Target, a rhodanese domain-containing protein from Rhodobacterales: MRSASSLAFRLLAGLGLAATLSMPVSAQEVFITQELPFFEFDNGVEFHVIERNQDTEATIPDAFAKTSRKCPPFCIQPLEVADGVSTLGELELLTFLEEKVQDGSGALIDARVETWYRGGTIPGSINIAFNLFENPDSNPFLVPVLQLFGAVQSSDGTWDFTNAKDLALFCNGPWCGQSPRAIRNLMSVGYPAEKLNYYRGGMQAWLSLGLSVHVPESS

Starting nanobody (VHH): QVQLQESGGGLVAAGGSLRLSCAASGNTFNLLSMGWYRQAPGKERELVASILAYGKGKYADSVKGRFTISRDNAKNTVYLAMASLKPEDTAVYYCAARARPPGGGSGRSVAELAYWGQGTQVTVSS

This is the structural model for those sequences.
């Protein structure tokens, strides 16, 4: 099968001369690591390409540029949320996307409220706002969330997490308590700590490294 | 523009082995995942194996454990090592590649692959 995009490029180059194709062509100069120019993953429904911004003059968006915020509620969070919960950096998060999100055995959770998620998120994440994990003893919305993660509830109300997904949770930055609270609430209903991962850097760290952002479709 | 050239097809006895190669040329910086598809007469084209530019391969259930996909980015070449071949593996094998969106991005996994080779025949005799 011949590519229509291939033929279109050839026709444009043949017809228009260089003047009609006068757009900047940027060689990739900013890699993720020395051996990793860009990162790709595909969960069978969508594929995503994560790379770094090739504009070395770009700066972090204004919404994430403040160096200080009121504490409470925006207090610097501990490195570790709880015993047994792993804390991930960006490269470990890419490994999580490849090894867990790609085959459906894990999920990347944007624990921010929907307006932040719609403005741009980490590719491959799903939005489950932190408040849907609150008050776990009396919160009926937590039941479908745990079922979405593959937990199975017995008739006596107890949960079996044997086949539940590995989760990685994030929010806006290391000053954001939302994802640690969500993790602690998951643990309080028995979610195994070894299946929980904390991406502490959040959107602020992600953006500060120029990593690709996904803007979800409305609907 | 990217061109894909398959090689390594042929006639082989059941239980035998073949190694397919697919060399990419042209503007190969634009390539993402590459893979092998096959089409037997009267059947729909099906995925055999695919491999990310910097990551893992995945396989159709019918070939798991018998076929291995690998990729050499320095040579812009993807390989399919086929072992324990069966008559059911008889098909034309096509190399295909996904185009990298400008500036990164996302898309649906079922989107058309941008580049296809001409195919190489594999015939497994019983």
């Amino acid at each position: 099968m011949r590519s229509a995009s291939s033929l279109a490029f050839r026709l444009l180059a043949g017809l228009g001369l260089a003047a009609t194709l006068s757009m900047p062509v940027s060689a990739q100069e900013v890699f993720i690591t020395q051996e990793l120019p860009f990162f790709e993953f595909d969960n069978g429904v969508e594929f995503h390409v994560i790379e770094r911004n090739q504009d070395t003059e770009a700066t972090i968006p204004d919404a994430f540029a403040k160096t200080s915020r009121k504490c409470p509620p925006f207090c610097i969070q501990p490195l570790e949320v709880a015993d047994g919960v792993s804390t991930l950096g960006e490269l470990e998060l890419l490994t999580f996307l490849e090894e867990k999100v790609q085959d459906g055995s894990g999920a990347l959770i944007d624990a921010r409220v929907e307006t932040w998620y719609r403005g741009g998120t980490i590719p491959g994440s799903i939005n489950i706002a932190f408040n849907l994990f609150e008050n776990p003893d009396s919160n009926p919305f937590l039941v479908p969330v745990l079922q979405l993660f593959g937990a199975v509830q017995s008739s006596d109300g107890t949960w079996d997490f044997t086949n539940a997904k590995d989760l990685a949770l994030f929010c806006n930055g290391p000053w954001c308590g939302q994802s640690p609270r969500a993790i602690r609430n998951l643990m309080s209903v028995g979610y195994p700590a070894e299946k929980l991962n904390y991406y502490r850097g959040g959107m602020q760290a992600w953006l500060s490294l120029g990593l690709s952002v996904h803007v979800p479709e409305s609907s | 523009q990217v061109q894909l050239q398959e090689s390594g097809g042929g006639l082989v006895a059941a239980g035998g082995s073949l190694r397919l190669s697919c060399a990419a040329s042209g503007n190969t910086f634009n390539l993402l995942s590459m893979g092998w598809y096959r089409q037997a007469p009267g059947k729909e084209r099906e995925l055999v194996a695919s491999i990310l530019a910097y990551g893992k391969g995945k396989y159709a259930d019918s070939v798991k454990g018998r076929f291995t996909i690998s990729r050499d980015n320095a040579k812009n070449t993807v390989y399919l090592a086929m072992a324990s071949l069966k008559p059911e593996d008889t098909a034309v094998y096509y190399c295909a590649a996904r185009a990298r969106p400008p500036g990164g991005g996302s898309g649906r996994s079922v989107a058309e692959l941008a580049y296809w080779g001409q195919g190489t025949q594999v015939t497994v005799s019983s």

The site centred on two acidic target strands, Glu40 to Asp42 and Glu46 to Val49, beside a hydrophobic loop at Leu36, Pro37 and Phe38. The nanobody's CDR1 and CDR2 covered that loop and target Glu40, while CDR3 ran along the second strand through backbone hydrogen bonds and paired its arginines with nearby acidic residues.

All structures and effects on binding described here were computed, not measured. Numbering is sequential along each chain, not by an antibody scheme. Every substitution was made in the nanobody, on the best design so far, called the baseline.

## Variant 1: positions 52 and 107

With p.Leu52Thr + p.Gly107Val, predicted affinity was far lower. In the baseline, binder Leu52 rested against target Glu40, and the backbone of binder Gly107 hydrogen-bonded to that of target Phe47. The variant had no reliable pose, so its contacts could not explain the loss.

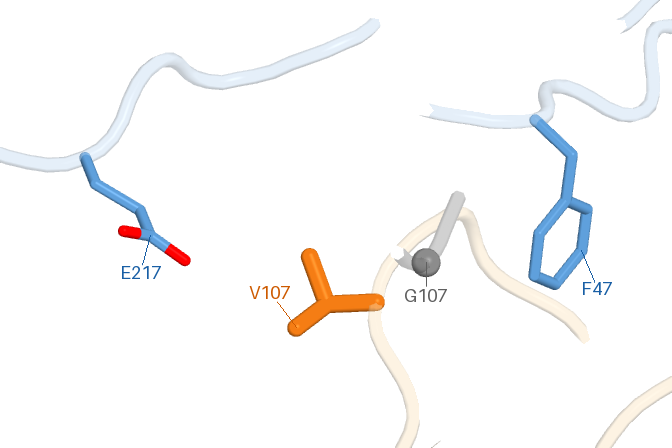
The p.Gly107Val substitution overlaid on the baseline pose near target Phe47 and Glu217, with the old residue gray, the new one orange and the target blue. In every panel, a dashed line is a polar contact in that particular model; the text goes by what most predictions agree on, which may be fewer bonds.

## Variant 2: positions 54, 100 and 106

The combination p.Tyr54His + p.Arg100Leu + p.Ser106Ile was much less likely to bind, by the model. Binder Tyr54 had covered the target's hydrophobic loop, binder Arg100 had formed a salt bridge with target Glu51, and binder Ser106 had hydrogen-bonded to target His48. Leucine and isoleucine cannot supply those polar side-chain interactions, a possible cause, though no dependable complex emerged to check it.

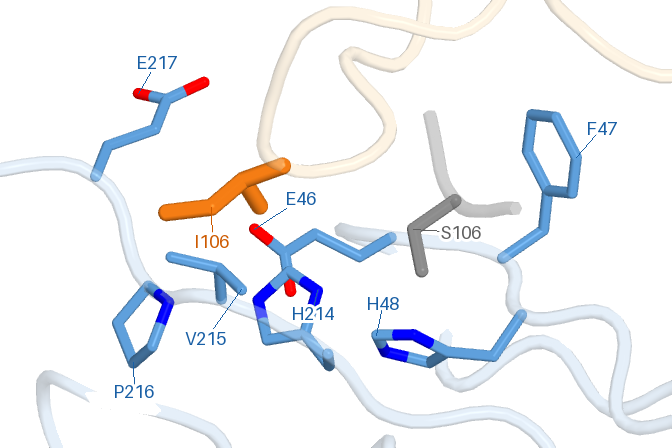
An overlay of p.Ser106Ile on the baseline pose, near target His48 and His214.

## Variant 3: positions 52 and 54

Predicted affinity rose with p.Leu52Tyr + p.Tyr54Phe, which became the baseline. Where leucine had reached only target Glu40, binder Tyr52 also lay against target Phe41 and Gln102, hydrogen-bonding to Gln102 and the Asp42 backbone. Binder Phe54 kept the same loop contacts as tyrosine.

The wider reach at position 52 probably outweighed the loss elsewhere of a hydrogen bond and a salt bridge to target Glu40 and a hydrogen bond to target Glu98, although neither substitution was tested alone.

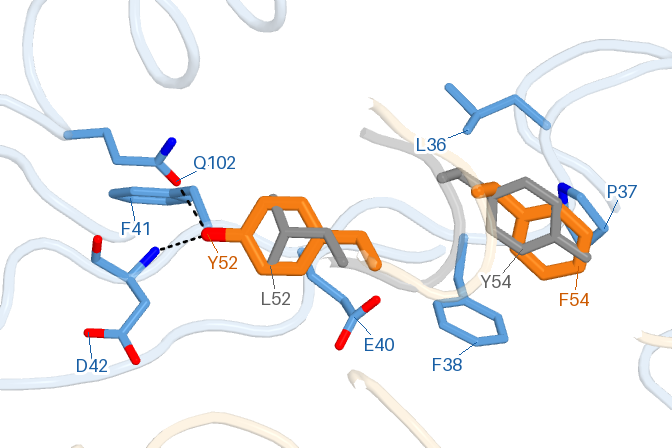
The p.Leu52Tyr + p.Tyr54Phe pair with target Phe38, Glu40, Phe41 and Gln102.

## Variant 4: positions 54, 107 and 108

By the model, p.Phe54Tyr + p.Gly107Thr + p.Arg108Tyr was more likely to bind, and all three were carried forward. Binder Tyr54 touched the same loop residues as before. Binder Thr107 fitted against target Glu46, His48 and His214, hydrogen-bonding to both histidines. Binder Arg108 had only grazed the strand in the baseline, whereas Tyr108 lay on target Phe47 and took over the backbone bond formerly made by binder Gly107.

The pose shifted. Binder Ser106 replaced Gly105 as the backbone partner of target Val49 and also bonded to the target Val213 backbone. Binder Lys58 reached target Gln102, while binder Pro101 left target Phe47. Together, the substitutions seemed to seat CDR3 better along the strand.

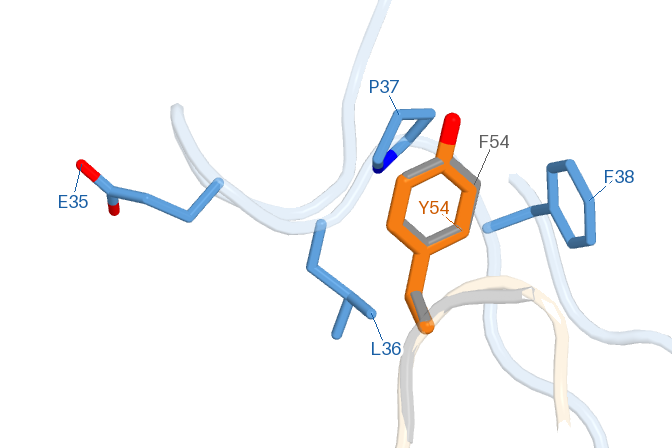
The p.Phe54Tyr substitution beside target Glu35, Leu36, Pro37 and Phe38.

## Variant 5: positions 52 and 54

Introducing p.Tyr52Pro + p.Tyr54Leu lowered predicted affinity sharply, and the nanobody could not be placed reliably. Two aromatic rings were removed, one from target Glu40, Phe41 and Gln102, the other from the hydrophobic loop. Proline, which restricts the backbone and lacks an amide hydrogen, may also have distorted CDR2.

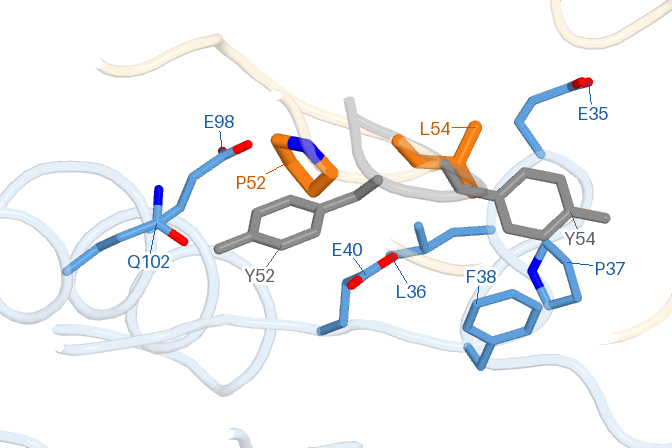
The p.Tyr52Pro + p.Tyr54Leu pair near target Pro37, Phe38, Glu40 and Gln102.

## Variant 6: positions 54 and 106

The model rated p.Tyr54Asn + p.Ser106Phe far less likely to bind and found no convincing pose. Small, polar asparagine was probably a poor replacement for the ring against target Leu36, Pro37 and Phe38. Phenylalanine also lacked the hydroxyl with which binder Ser106 had bonded to target Val213.

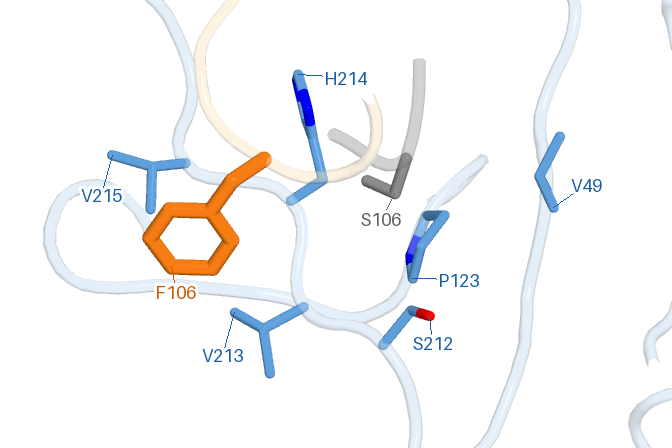
The p.Ser106Phe substitution superimposed on the baseline pose, among target Val49, Pro123, Ser212 and Val213.

## Variant 7: positions 29, 53 and 106

Predicted affinity was much lower for p.Phe29Ser + p.Ala53Leu + p.Ser106Tyr. Binder Ser29 lost phenylalanine's contact with target Val25, while binder Leu53 merely kept alanine's contacts with target Phe38 and Glu40. Binder Tyr106 retained the backbone bond to target Val49 but traded the hydrogen bond to target Val213 for packing against target Val49, Glu51 and Ser212.

The pose moved, and binder Lys58 gained a salt bridge to target Asp42. The new contacts apparently did not make up for those lost.

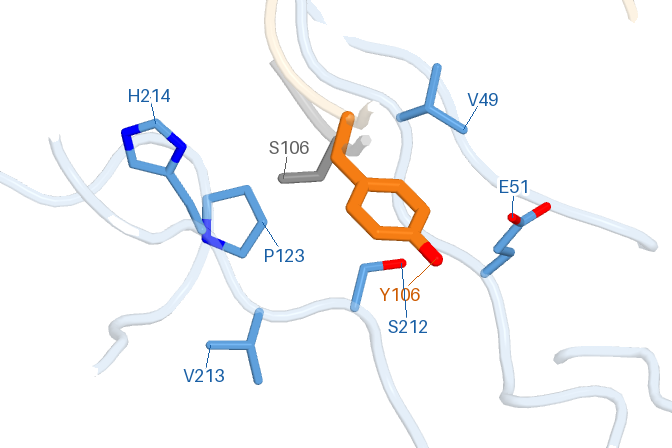
The p.Ser106Tyr substitution with target Val49, Glu51, Ser212 and Val213.

## Variant 8: positions 52 and 58

With p.Tyr52Asn + p.Lys58Tyr, binding became far less likely in the model. Both original residues had touched target Gln102, and asparagine may have been too short to span from there to target Glu40 and Phe41. Without a trustworthy structure, the cause remained uncertain.

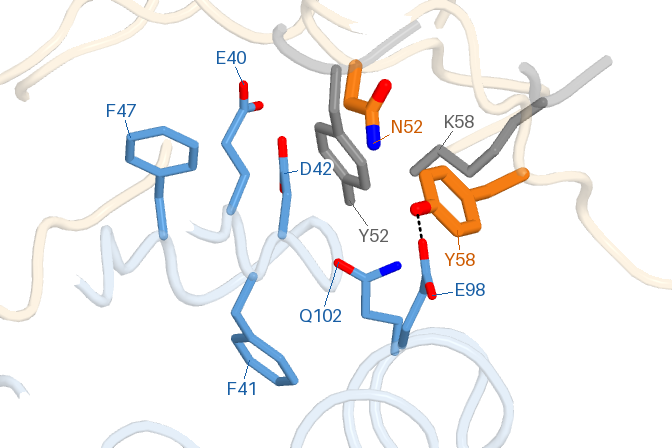
The p.Tyr52Asn + p.Lys58Tyr pair near target Glu40, Phe41, Asp42 and Gln102.

## Variant 9: positions 52 and 54

A large drop in predicted affinity followed p.Tyr52Leu + p.Tyr54Leu, with no well-defined complex. The starting design had docked with leucine at position 52, so suspicion fell on the ring lost from the target's Leu36 to Phe38 loop, or on losing both rings together. Hydrophobicity alone seemed insufficient for this pair.

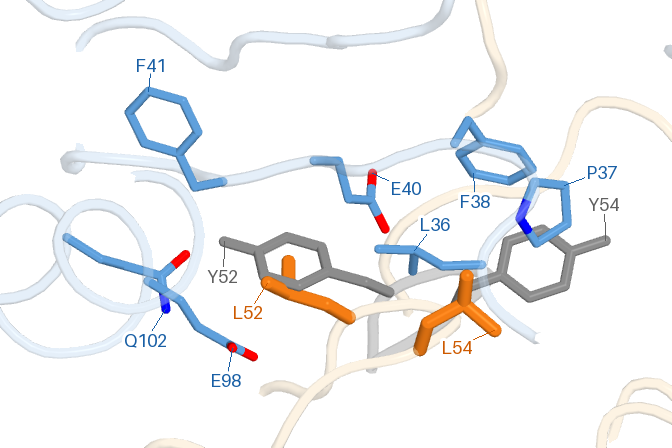
The p.Tyr52Leu + p.Tyr54Leu pair beside target Pro37, Phe38, Glu40 and Phe41.

## Variant 10: positions 29, 52 and 110

The set p.Phe29Leu + p.Tyr52Ile + p.Val110Lys gave far lower predicted affinity. Binder Leu29 still touched target Val25. In a shifted pose, binder Ile52 met target Glu40 and Glu98 but lost target Phe41, Gln102 and both of tyrosine's hydrogen bonds.

Binder Val110 had lain along target Gly44 to Phe47, with a backbone bond to Val45. Lysine exchanged all of this for a salt bridge to target Asp42, plausibly a poor trade despite the complementary charge.

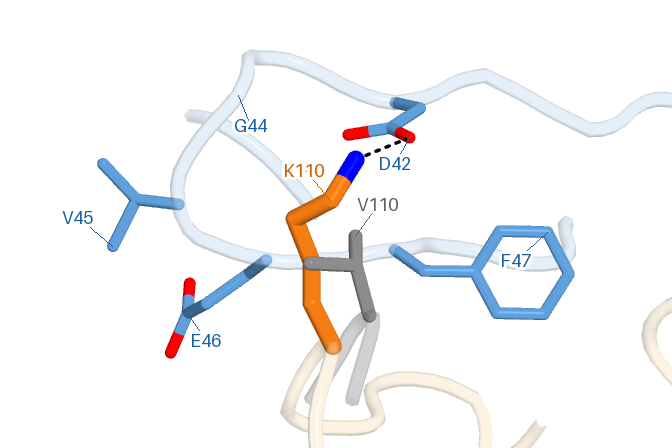
The p.Val110Lys substitution with target Asp42 and Gly44 to Phe47.

## Variant 11: positions 52, 57 and 106

The nanobody carrying p.Tyr52Phe + p.Gly57Ala + p.Ser106Thr was less likely to bind, by the model. Binder Phe52 gave up tyrosine's hydrogen bonds but sat against target Glu40, Phe41, Asp42 and Gln102. Position 57 made no lasting contact before or after. Binder Thr106 kept the backbone bond to target Val49 and touched target Ser212, but lost the bond to target Val213.

As the pose shifted, binder Lys56 met target Glu98 and binder Lys58 left target Gln102. No single substitution could be blamed from this comparison.

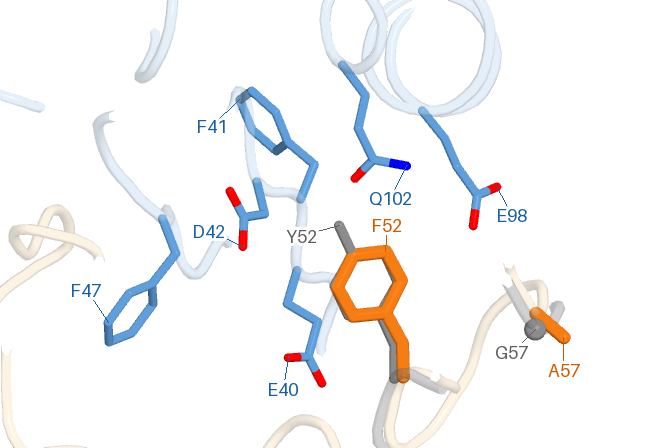
The p.Tyr52Phe + p.Gly57Ala substitutions near target Glu40, Asp42, Glu98 and Gln102.

## Variant 12: positions 54 and 98

Predicted affinity fell steeply with p.Tyr54Asn + p.Arg98Tyr, and no credible pose remained. Binder Arg98 had paired with target Asp42 and leaned on target Phe47. Neutral tyrosine could not preserve that salt bridge, and asparagine again took the ring away from the target's hydrophobic loop. Either loss could have mattered.

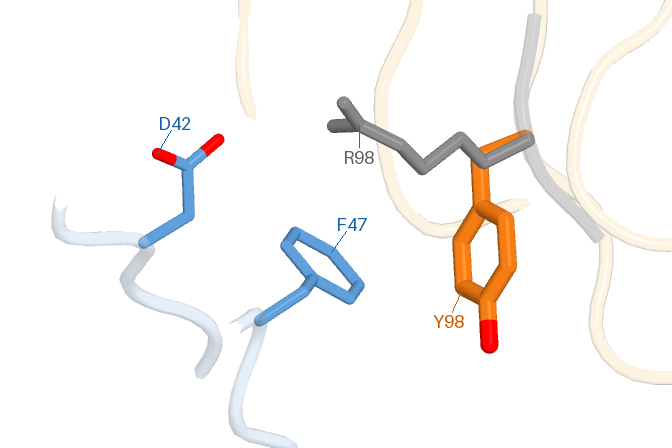
An overlay of p.Arg98Tyr on the baseline pose, beside target Asp42 and Phe47.

## Variant 13: positions 31, 33 and 54

By the model, p.Leu31Phe + p.Ser33Phe + p.Tyr54Arg made binding much less likely, leaving the pose unresolved. Binder Leu31 had only brushed target Phe38, and binder Ser33 had made a backbone hydrogen bond to target Glu40. Two new rings may have crowded CDR1, and charged arginine may have suited the hydrophobic loop poorly.

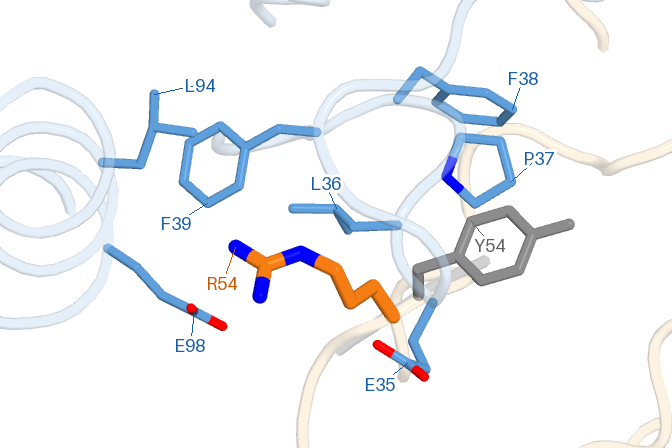
The p.Tyr54Arg substitution laid onto the baseline pose near target Glu35, Leu36, Pro37 and Phe38.

## Variant 14: positions 52 and 111

The pair p.Tyr52Phe + p.Ala111Gly had higher predicted affinity and became the baseline. Binder Phe52 again covered target Glu40, Phe41, Asp42 and Gln102, suggesting that the ring mattered more than tyrosine's hydrogen bonds. It also pointed to the substitutions at 57 or 106 as the likelier problem in variant 11.

Position 111 had no steady target contact in either form, but glycine's flexibility may have let CDR3 resettle. In the shifted pose, binder Leu113 met target Phe47 as binder Leu32 left it, and binder Lys58 lost target Gln102. The two substitutions' contributions could not be separated.

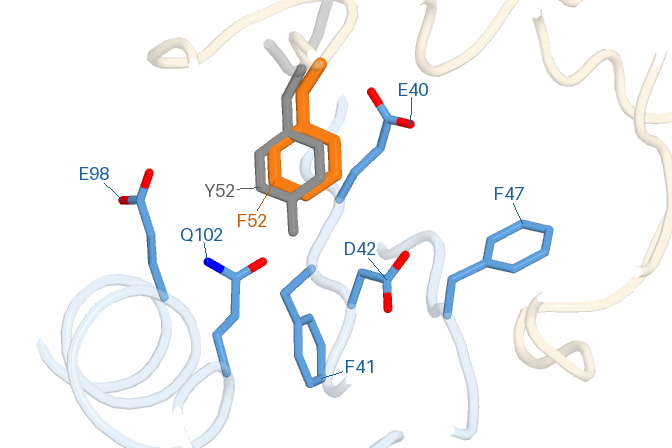
The p.Tyr52Phe substitution with target Glu40, Phe41, Asp42 and Gln102.

## Variant 15: positions 31 and 54

For p.Leu31Tyr + p.Tyr54Phe, predicted affinity was far lower, with no reliable complex. Binder Leu31 had scarcely reached target Phe38, while binder Tyr54 had covered target Pro37 and Phe38. Phenylalanine at 54 had been tolerated in variant 3, so added bulk at 31 was the likelier cause, although the baseline had since changed.

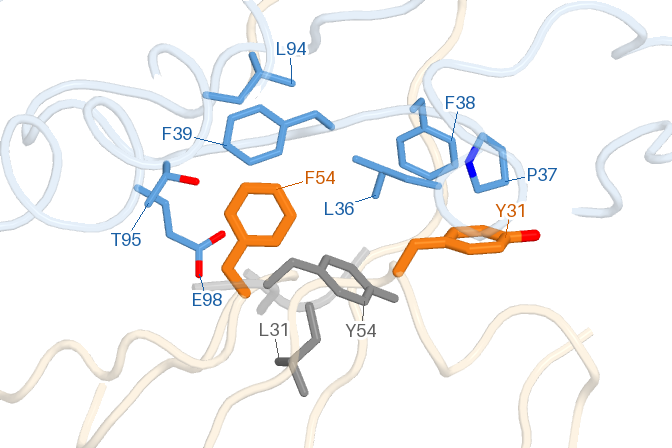
The p.Leu31Tyr + p.Tyr54Phe pair near target Pro37, Phe38, Leu94 and Glu98.

## The resulting design

The best design was variant 14, with far higher predicted affinity than the start and a confidently modelled interface. Its net changes were p.Leu52Phe + p.Gly107Thr + p.Arg108Tyr + p.Ala111Gly.

Final nanobody: QVQLQESGGGLVAAGGSLRLSCAASGNTFNLLSMGWYRQAPGKERELVASIFAYGKGKYADSVKGRFTISRDNAKNTVYLAMASLKPEDTAVYYCAARARPPGGGSTYSVGELAYWGQGTQVTVSS

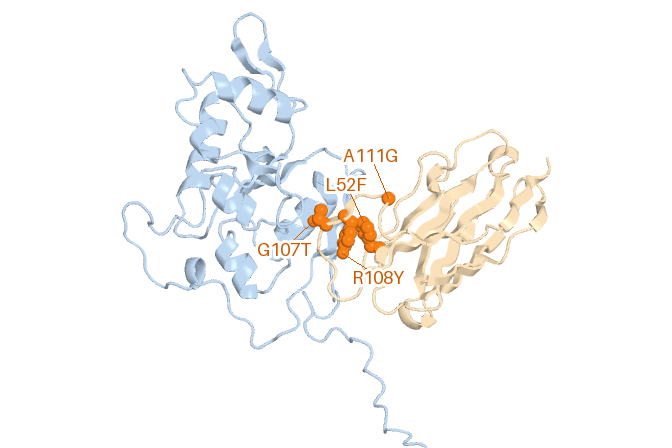
The whole final complex, with the target pale blue, the nanobody pale orange and side chains that differ from the start as orange spheres.

The predictions favored two aromatic residues in CDR2: phenylalanine or tyrosine at 52, spanning target Glu40 to Asp42 and Gln102, and a ring at 54, finally tyrosine, over target Pro37 and Phe38. Binder Phe29, Leu32 and Ala53 added hydrophobic packing nearby.

In CDR3, they favored backbone pairing of binder residues 106, 108 and 110 with target Val49, Phe47 and Val45. The preferred side chains were a small serine at 106, a hydrogen-bonding threonine at 107 between target His48 and His214, a tyrosine at 108 and a compact valine at 110, followed by glycine. Binder Arg98 and Arg100 supplied positive charge opposite target Asp42 and Glu51.

The predictions disfavored variants that put non-aromatic residues at 52 or 54, enlarged Ser106, added rings at 31 or 33, replaced Arg98 or Arg100, or put lysine at 110. These binder substitutions always came with others, so they were patterns to avoid rather than individually established penalties.